The starting design is a 124-residue nanobody that lays its CDR2 along a strand of the target, a glutathione S-transferase domain protein from Cyanobacteriota, while CDR3 reaches the target's N-terminal loop. All structures and effects on binding here come from computation, not experiment.

Target: MEAITMELLYRIAPVADVHAAKAQGYFESADLAAEGFIHCSFLHQVIGVSRRHYAGQQGLVLFSIDPAAVDCEIRVENTSGGTELYPHIYGRVPWAAVKQVYEDTYDQAGMFTLPVELR

Starting nanobody: QVQLQESGGGLVQAGGSLRLSCAASGRTVSDLHVGWFRQAPGKEREFVAAIVANVRMTYDADSVKGRFAISRDNAKNTVYLQMNSLKPEDTAVYYCAAATRYGYLVLESDYDYWGQGTQVTVSS

Predicted complex (target, then binder):
Amino acid sequence: MEAITMELLYRIAPVADVHAAKAQGYFESADLAAEGFIHCSFLHQVIGVSRRHYAGQQGLVLFSIDPAAVDCEIRVENTSGGTELYPHIYGRVPWAAVKQVYEDTYDQAGMFTLPVELR
Amino acid sequence: QVQLQESGGGLVQAGGSLRLSCAASGRTVSDLHVGWFRQAPGKEREFVAAIVANVRMTYDADSVKGRFAISRDNAKNTVYLQMNSLKPEDTAVYYCAAATRYGYLVLESDYDYWGQGTQVTVSS
């Protein structure tokens, strides 16, 4: 049987929201409350999302999510009117599903950038 | 070594519902990425929906979002496409496809195994 490799999902969030998620055991966000799902990205989509939705913001970190450890539906879909499909998590993200938090997310000019490990 | 058999196609009135089945043999369906594609006469085959192996993760094309739902029944080794609120433009031959390796899953080239197709006709 051939091994099946899963891409991780990624989320940009304020560092305070990630600290709260660790403390309470799950991540949730304003978009979950307002839209019914958490907007996430595949790795190749992260920088584009940072430019479109987080321009000029500081204090943001990136965390990866193991989709096999998420206990709700994940839908890869287009709700933004663009041409790409994005992963949406239809519920809270258990902290156990968070694989890694990356805090090295800005370059010297203050622009959001991929952490060194993900380049 | 994977064989796929579609069933459940037929004629249905606009606004109606139909459930397509894709029975897999030769491999456990939970270990497969399974997608549905469709081809209307004179058009290129297009992606409809996909379900990811071993996780609760699905892909939906814009044209069917909110109307179609893909699901998996491991006990029957079968993937389903529930089609609701059907429109005449949904008329097509529907194909089930499977892959054992991860890809983007919206492209025909991501899938190595294909069924024979089942006809869905939506009348006005």

Numbering is sequential along each chain rather than by an antibody scheme. The backbones of binder R56, T58 and D60 hydrogen-bond to those of target I74 and V76. Beside this pairing, binder M57 rests against target F42, I74 and V76, and binder Y59 also covers V76. Binder V52, A53 and V55 meet target M6, I4 and A68 respectively, and binder Y102 lies along target T5, M6 and E7. Each variant is built on the running best and compared with it.

R56N/M57D/Y59K comes out far behind the start in the prediction, with no reliable binding pose. The mutations remove the arginine that hydrogen-bonds to the backbone of target D71 and put charges where M57 and Y59 cover the strand. A nonpolar patch probably offers little in return for stripping water from those charges.

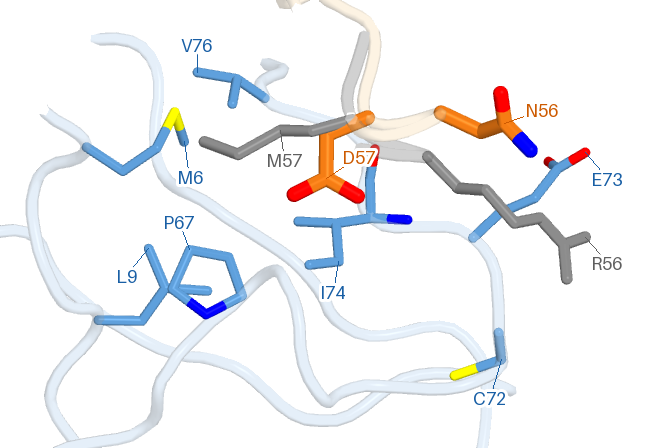
M57D and R56N on the earlier pose near target C72, I74 and V76, with old side chains gray, new ones orange and target residues blue. Here and below, any dashes link polar atoms that lie close in one sampled model; some don't hold up in repeat predictions, and the text doesn't count them.

R27S/Y59P is predicted to impair binding severely, and its placement is uncertain. Binder R27 has no lasting contact at this stage, so suspicion falls on Y59P. Proline removes the ring lying on target V76 and may distort the backbone between the strand-pairing residues T58 and D60.

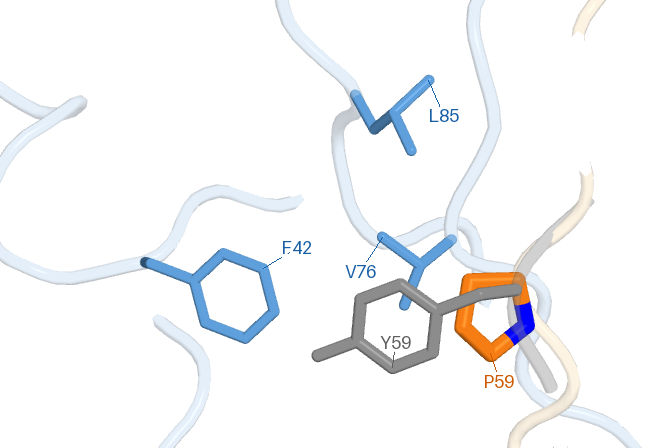
Y59P overlaid on the earlier pose, with target F42, V76 and L85.

With D31N/M57S, predicted affinity decreases sharply and no dependable pose emerges. Binder D31 only grazes target M1 and I4, whereas M57 sits among target F42, I74 and V76. A small, polar serine would leave that patch uncovered, making it the likelier cause.

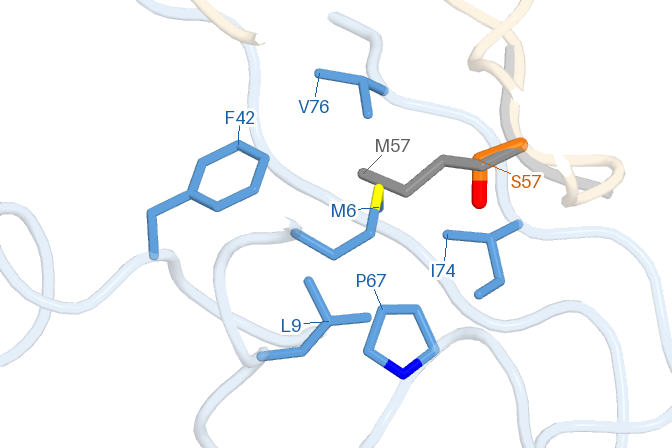
M57S overlaid on the earlier pose, with target F42, I74 and V76.

M57I/T58L is a much poorer predicted binder, also without a trustworthy pose. Isoleucine is hydrophobic but branches near the backbone, so it may not reach between target F42, I74 and V76 as flexible methionine does. Leucine alters a strand-pairing position at the same time, and the two effects cannot be separated.

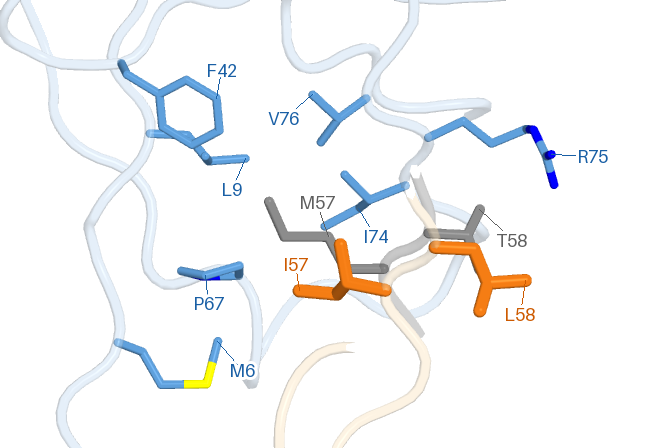
M57I and T58L near target F42, I74, R75 and V76.

For T58G/T100Y, the predicted effect is strongly negative and the pose is unresolved. Glycine may loosen the backbone that pairs with target I74 and V76. Tyrosine adds bulk where binder T100 only brushes target E2 and I4, so crowding is another possibility.

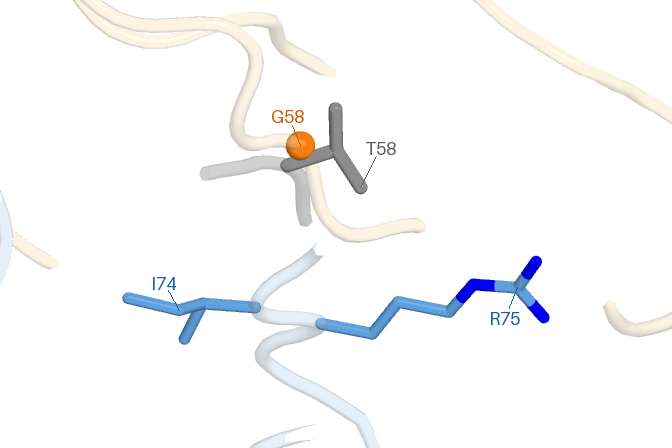
T58G placed on the earlier pose beside target I74 and R75.

V55I/R56K comes out ahead in the prediction and becomes the running best. Isoleucine keeps valine's contact with target A68 and also reaches P67. Lysine gives up arginine's contacts with target D71 and C72 but preserves the backbone bond to I74, and binder K65 gains a contact with target N78. Fuller nonpolar packing at position 55 plausibly helps, though neither mutation is tested alone.

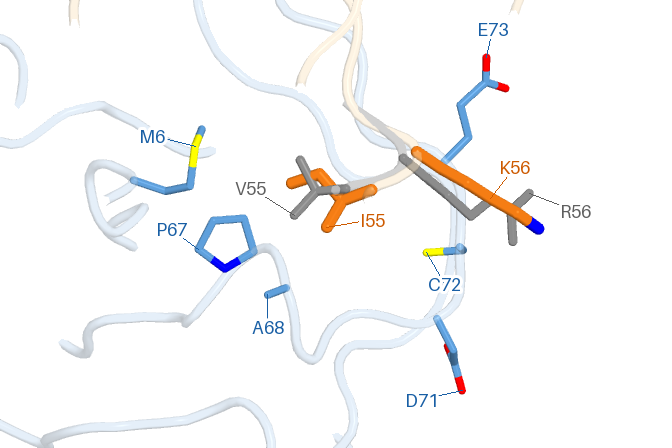
R56K and V55I with target P67, A68, D71 and C72.

Y102W is predicted to improve binding and is carried forward. In the running best, tyrosine lies against target T5, M6 and E7 and hydrogen-bonds to E7. Tryptophan stays on M6 and E7 while its backbone bonds to T5. Binder R27 and H33 gain hydrogen bonds to the backbones of target E2 and T5 respectively, and binder Y59 now meets target F42. The broader ring appears to seat the N-terminal loop better against both CDR1 and CDR3.

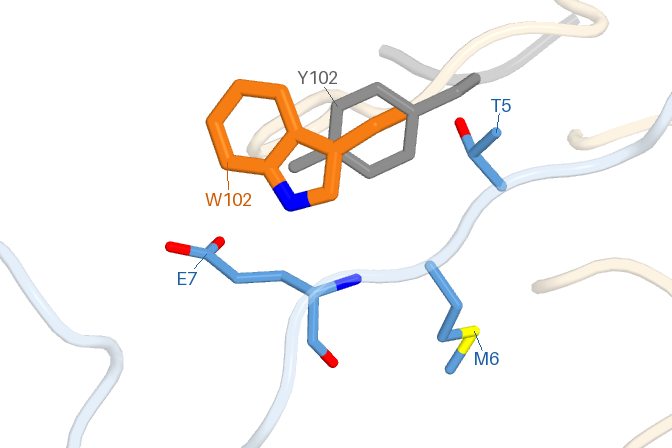
Y102W alongside target T5, M6 and E7.

Predicted affinity decreases with R27W/T100I/Y104R. Binder Y104 lies against target F42 and H44 and hydrogen-bonds to Q45 and the L85 backbone, and arginine keeps only the H44 contact. W27 loses the bond to target E2, I100 merely skims target I4, and binder H33 and W102 both lose their bonds to target T5. Losses in either region could be responsible.

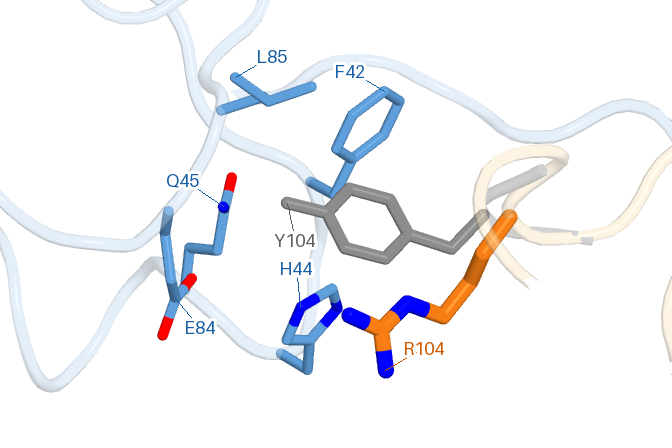
Y104R near target F42, H44, Q45 and L85.

Y104R alone comes out behind in the prediction. Arginine hydrogen-bonds to target H44 but gives up tyrosine's ring packing and its bonds to target Q45 and L85. In this background, a flexible charged chain seems an incomplete substitute for a flat ring with a polar tip.

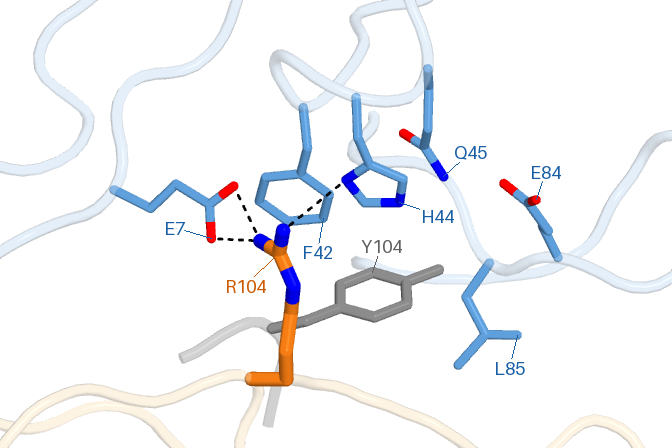
Y104R with target E7, F42, H44, Q45 and L85.

V52K has a strongly negative predicted effect. Valine touches target M6, while lysine finds no stable partner. Binder R27, H33 and A53 also lose their contacts with target E2, T5 and I4. A long, charged side chain here probably disturbs the fit of the whole N-terminal loop.

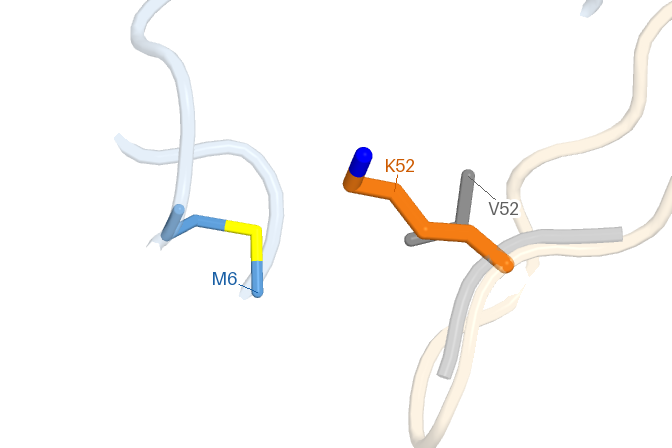
V52K beside target M6.

R27K/K56E/R101L is a far poorer predicted binder and cannot be placed reliably. K27 may not reproduce arginine's bond to target E2, and E56 brings negative charge toward target D71 and E73. Binder R101 has only a glancing contact with target T5. Repulsion is a reasonable explanation, but it is not isolated.

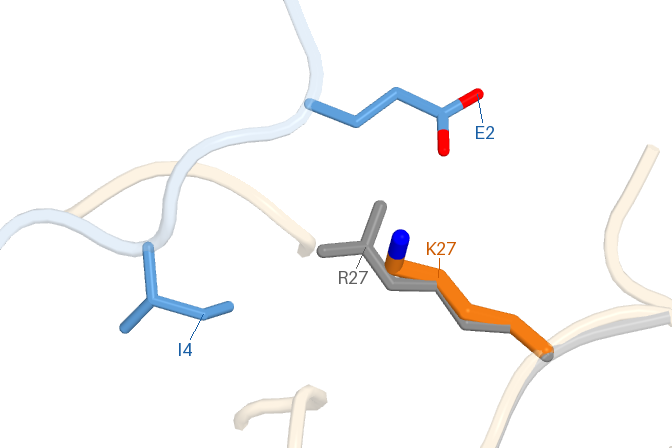
R27K superposed on the earlier pose, with target E2 and I4.

L32M/A53G/Y59W leaves predicted affinity about unchanged and is not kept. Tryptophan covers target F42 and V76 as tyrosine does, although binder M57 loses touch with V76. Glycine lessens the contact with target I4, and position 32 stays marginal. A larger aromatic ring thus seems tolerated at 59.

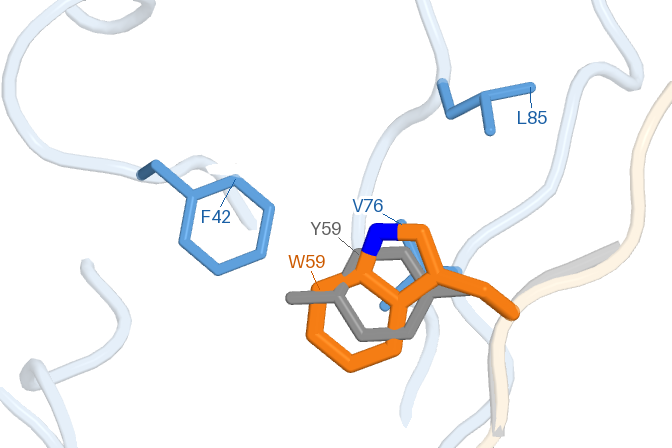
Y59W with target F42, V76 and L85.

I55K is predicted to impair binding greatly, leaving no credible pose. In the running best, isoleucine nestles against target M6, P67 and A68. All are nonpolar, so the likely problem is burying a charge with nothing to compensate it.

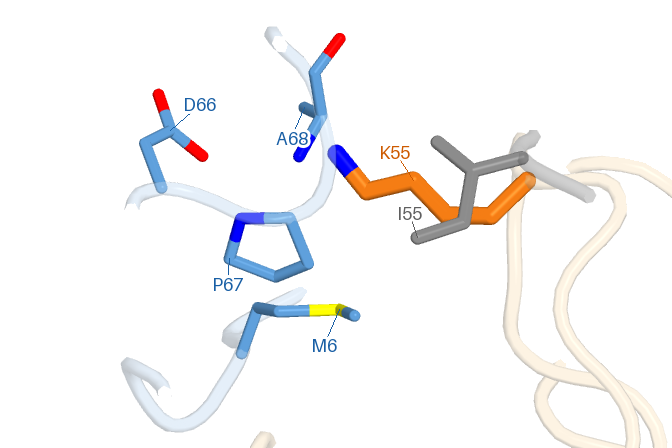
I55K set on the earlier pose near target M6, P67 and A68.

With M57D alone, predicted affinity decreases steeply and the pose is again uncertain. Replacing the methionine that covers target F42, I74 and V76 with a short carboxylate is therefore enough for a large predicted loss. This supports reading position 57 as a hydrophobic anchor.

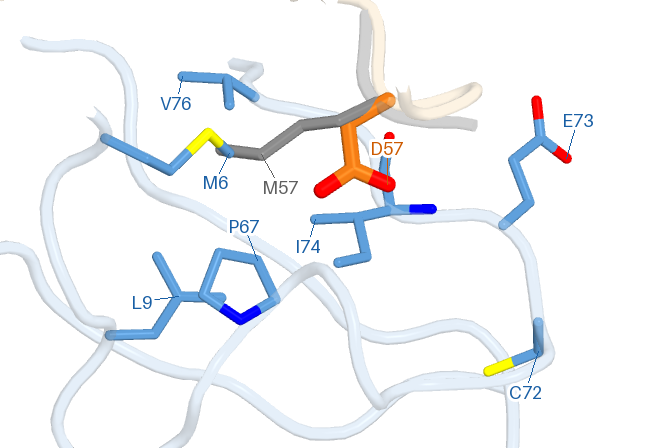
M57D set on the earlier pose near target L9, I74 and V76.

Y104P is a poorer predicted binder. Proline retains none of tyrosine's contacts with target F42, H44, Q45 and L85. Binder R27, H33 and W102 also lose their hydrogen bonds to the target's N-terminal loop, suggesting that a change in CDR3 shape spreads across the interface.

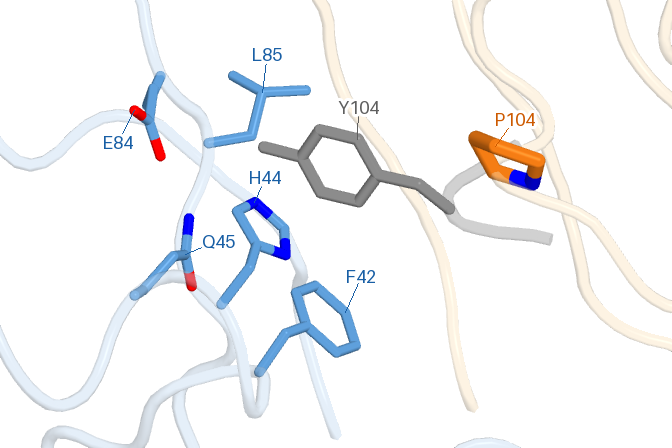
Y104P with target F42, H44, Q45 and L85.

Predicted affinity increases with T58Q/L107G/E108P, which becomes the running best. Glutamine keeps the backbone pairing with target I74 and V76, while positions 107 and 108 make no persistent contact before or after. Binder Y59 loses its contact with target F42, and Y104 its bond to target Q45. The contacts do not explain the gain, and no single mutation can be credited.

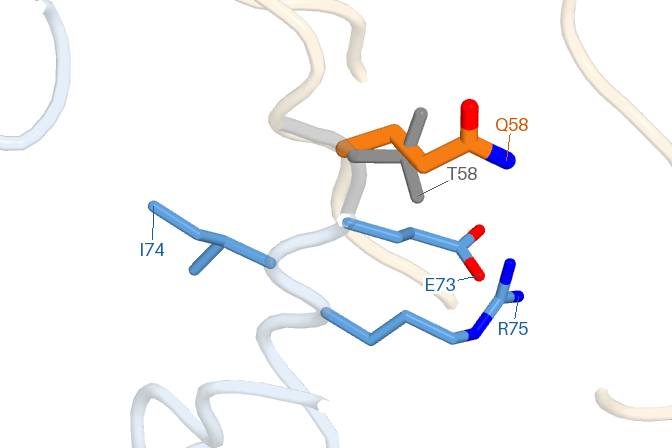
T58Q beside target E73, I74 and R75.

V34N/S109G comes out about level in the prediction and is not carried forward. Neither position engages the target steadily with either side chain. Binder T100 loses a backbone hydrogen bond to target T5, at no evident overall cost.

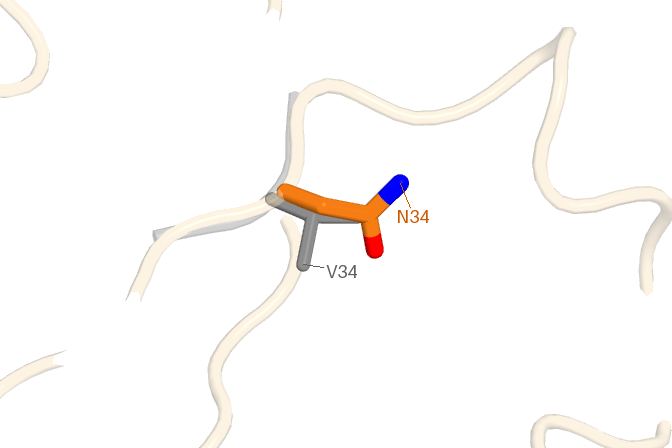
V34N, with no target residue near enough to draw.

For R101S/G103D/Y104R, the predicted effect is roughly neutral, and the running best stands. Position 101 still only grazes target T5, and 103 has no regular partner. R104 keeps target H44 but loses F42 and the L85 bond, while binder F47 and V52 lose touch with target L85 and M6. The contacts leave unclear why arginine is tolerated here. Its companion mutations may compensate, or tyrosine may contribute less now that its Q45 bond is gone.

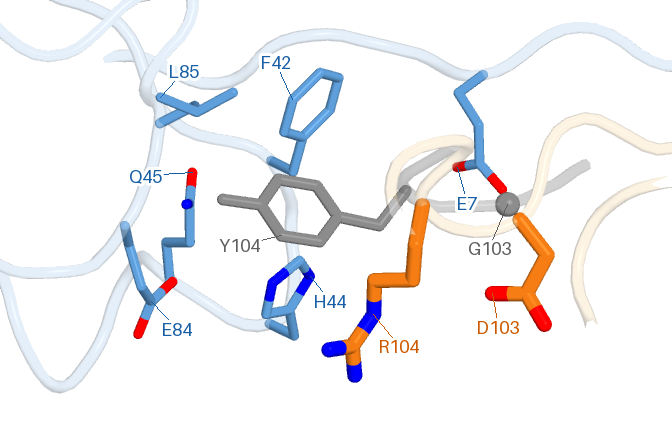
Y104R and G103D near target E7, F42, H44 and L85.

The overall best carries V55I/R56K/T58Q/Y102W/L107G/E108P. It is a far better predicted binder than the start, and its interface is modelled with confidence.

Final nanobody: QVQLQESGGGLVQAGGSLRLSCAASGRTVSDLHVGWFRQAPGKEREFVAAIVANIKMQYDADSVKGRFAISRDNAKNTVYLQMNSLKPEDTAVYYCAAATRWGYLVGPSDYDYWGQGTQVTVSS

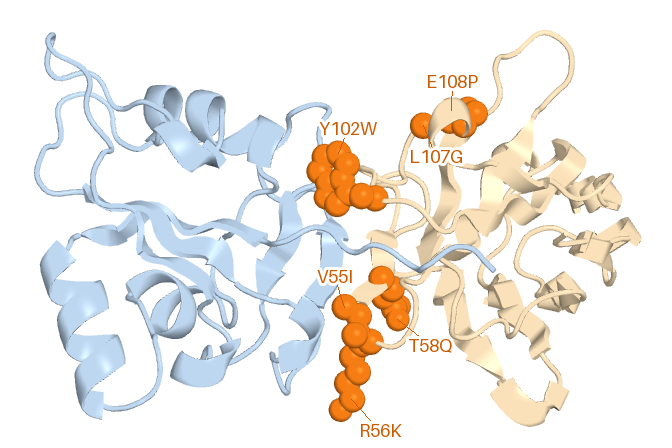
The final complex, with the target pale blue, the binder pale orange and side chains that differ from the start as orange spheres.

Against this target, the predictions favor backbone pairing from binder positions 56, 58 and 60 to target I74 and V76, flanked by nonpolar side chains. They prefer methionine at 57 for target F42, I74 and V76, isoleucine at 55 for M6, P67 and A68, valine at 52 for M6, and an aromatic ring at 59 over V76. Lysine at 56 and glutamine at 58 are compatible with the pairing, and binder D60 adds a salt bridge to target R75 in the final model.

Along the target's N-terminal loop, the predictions favor tryptophan at 102, accompanied by hydrogen bonds from binder R27, H33 and T100. Tyrosine at 104 suits target F42, H44 and L85, although arginine is tolerated in one combination. The clearest things to avoid are lysine at 52 or 55 and aspartate at 57, each predicted to be very damaging alone, followed by proline at 104. Glycine or leucine at 58, proline at 59 and an acid at 56 also look unfavorable, but that evidence comes only from combined mutations.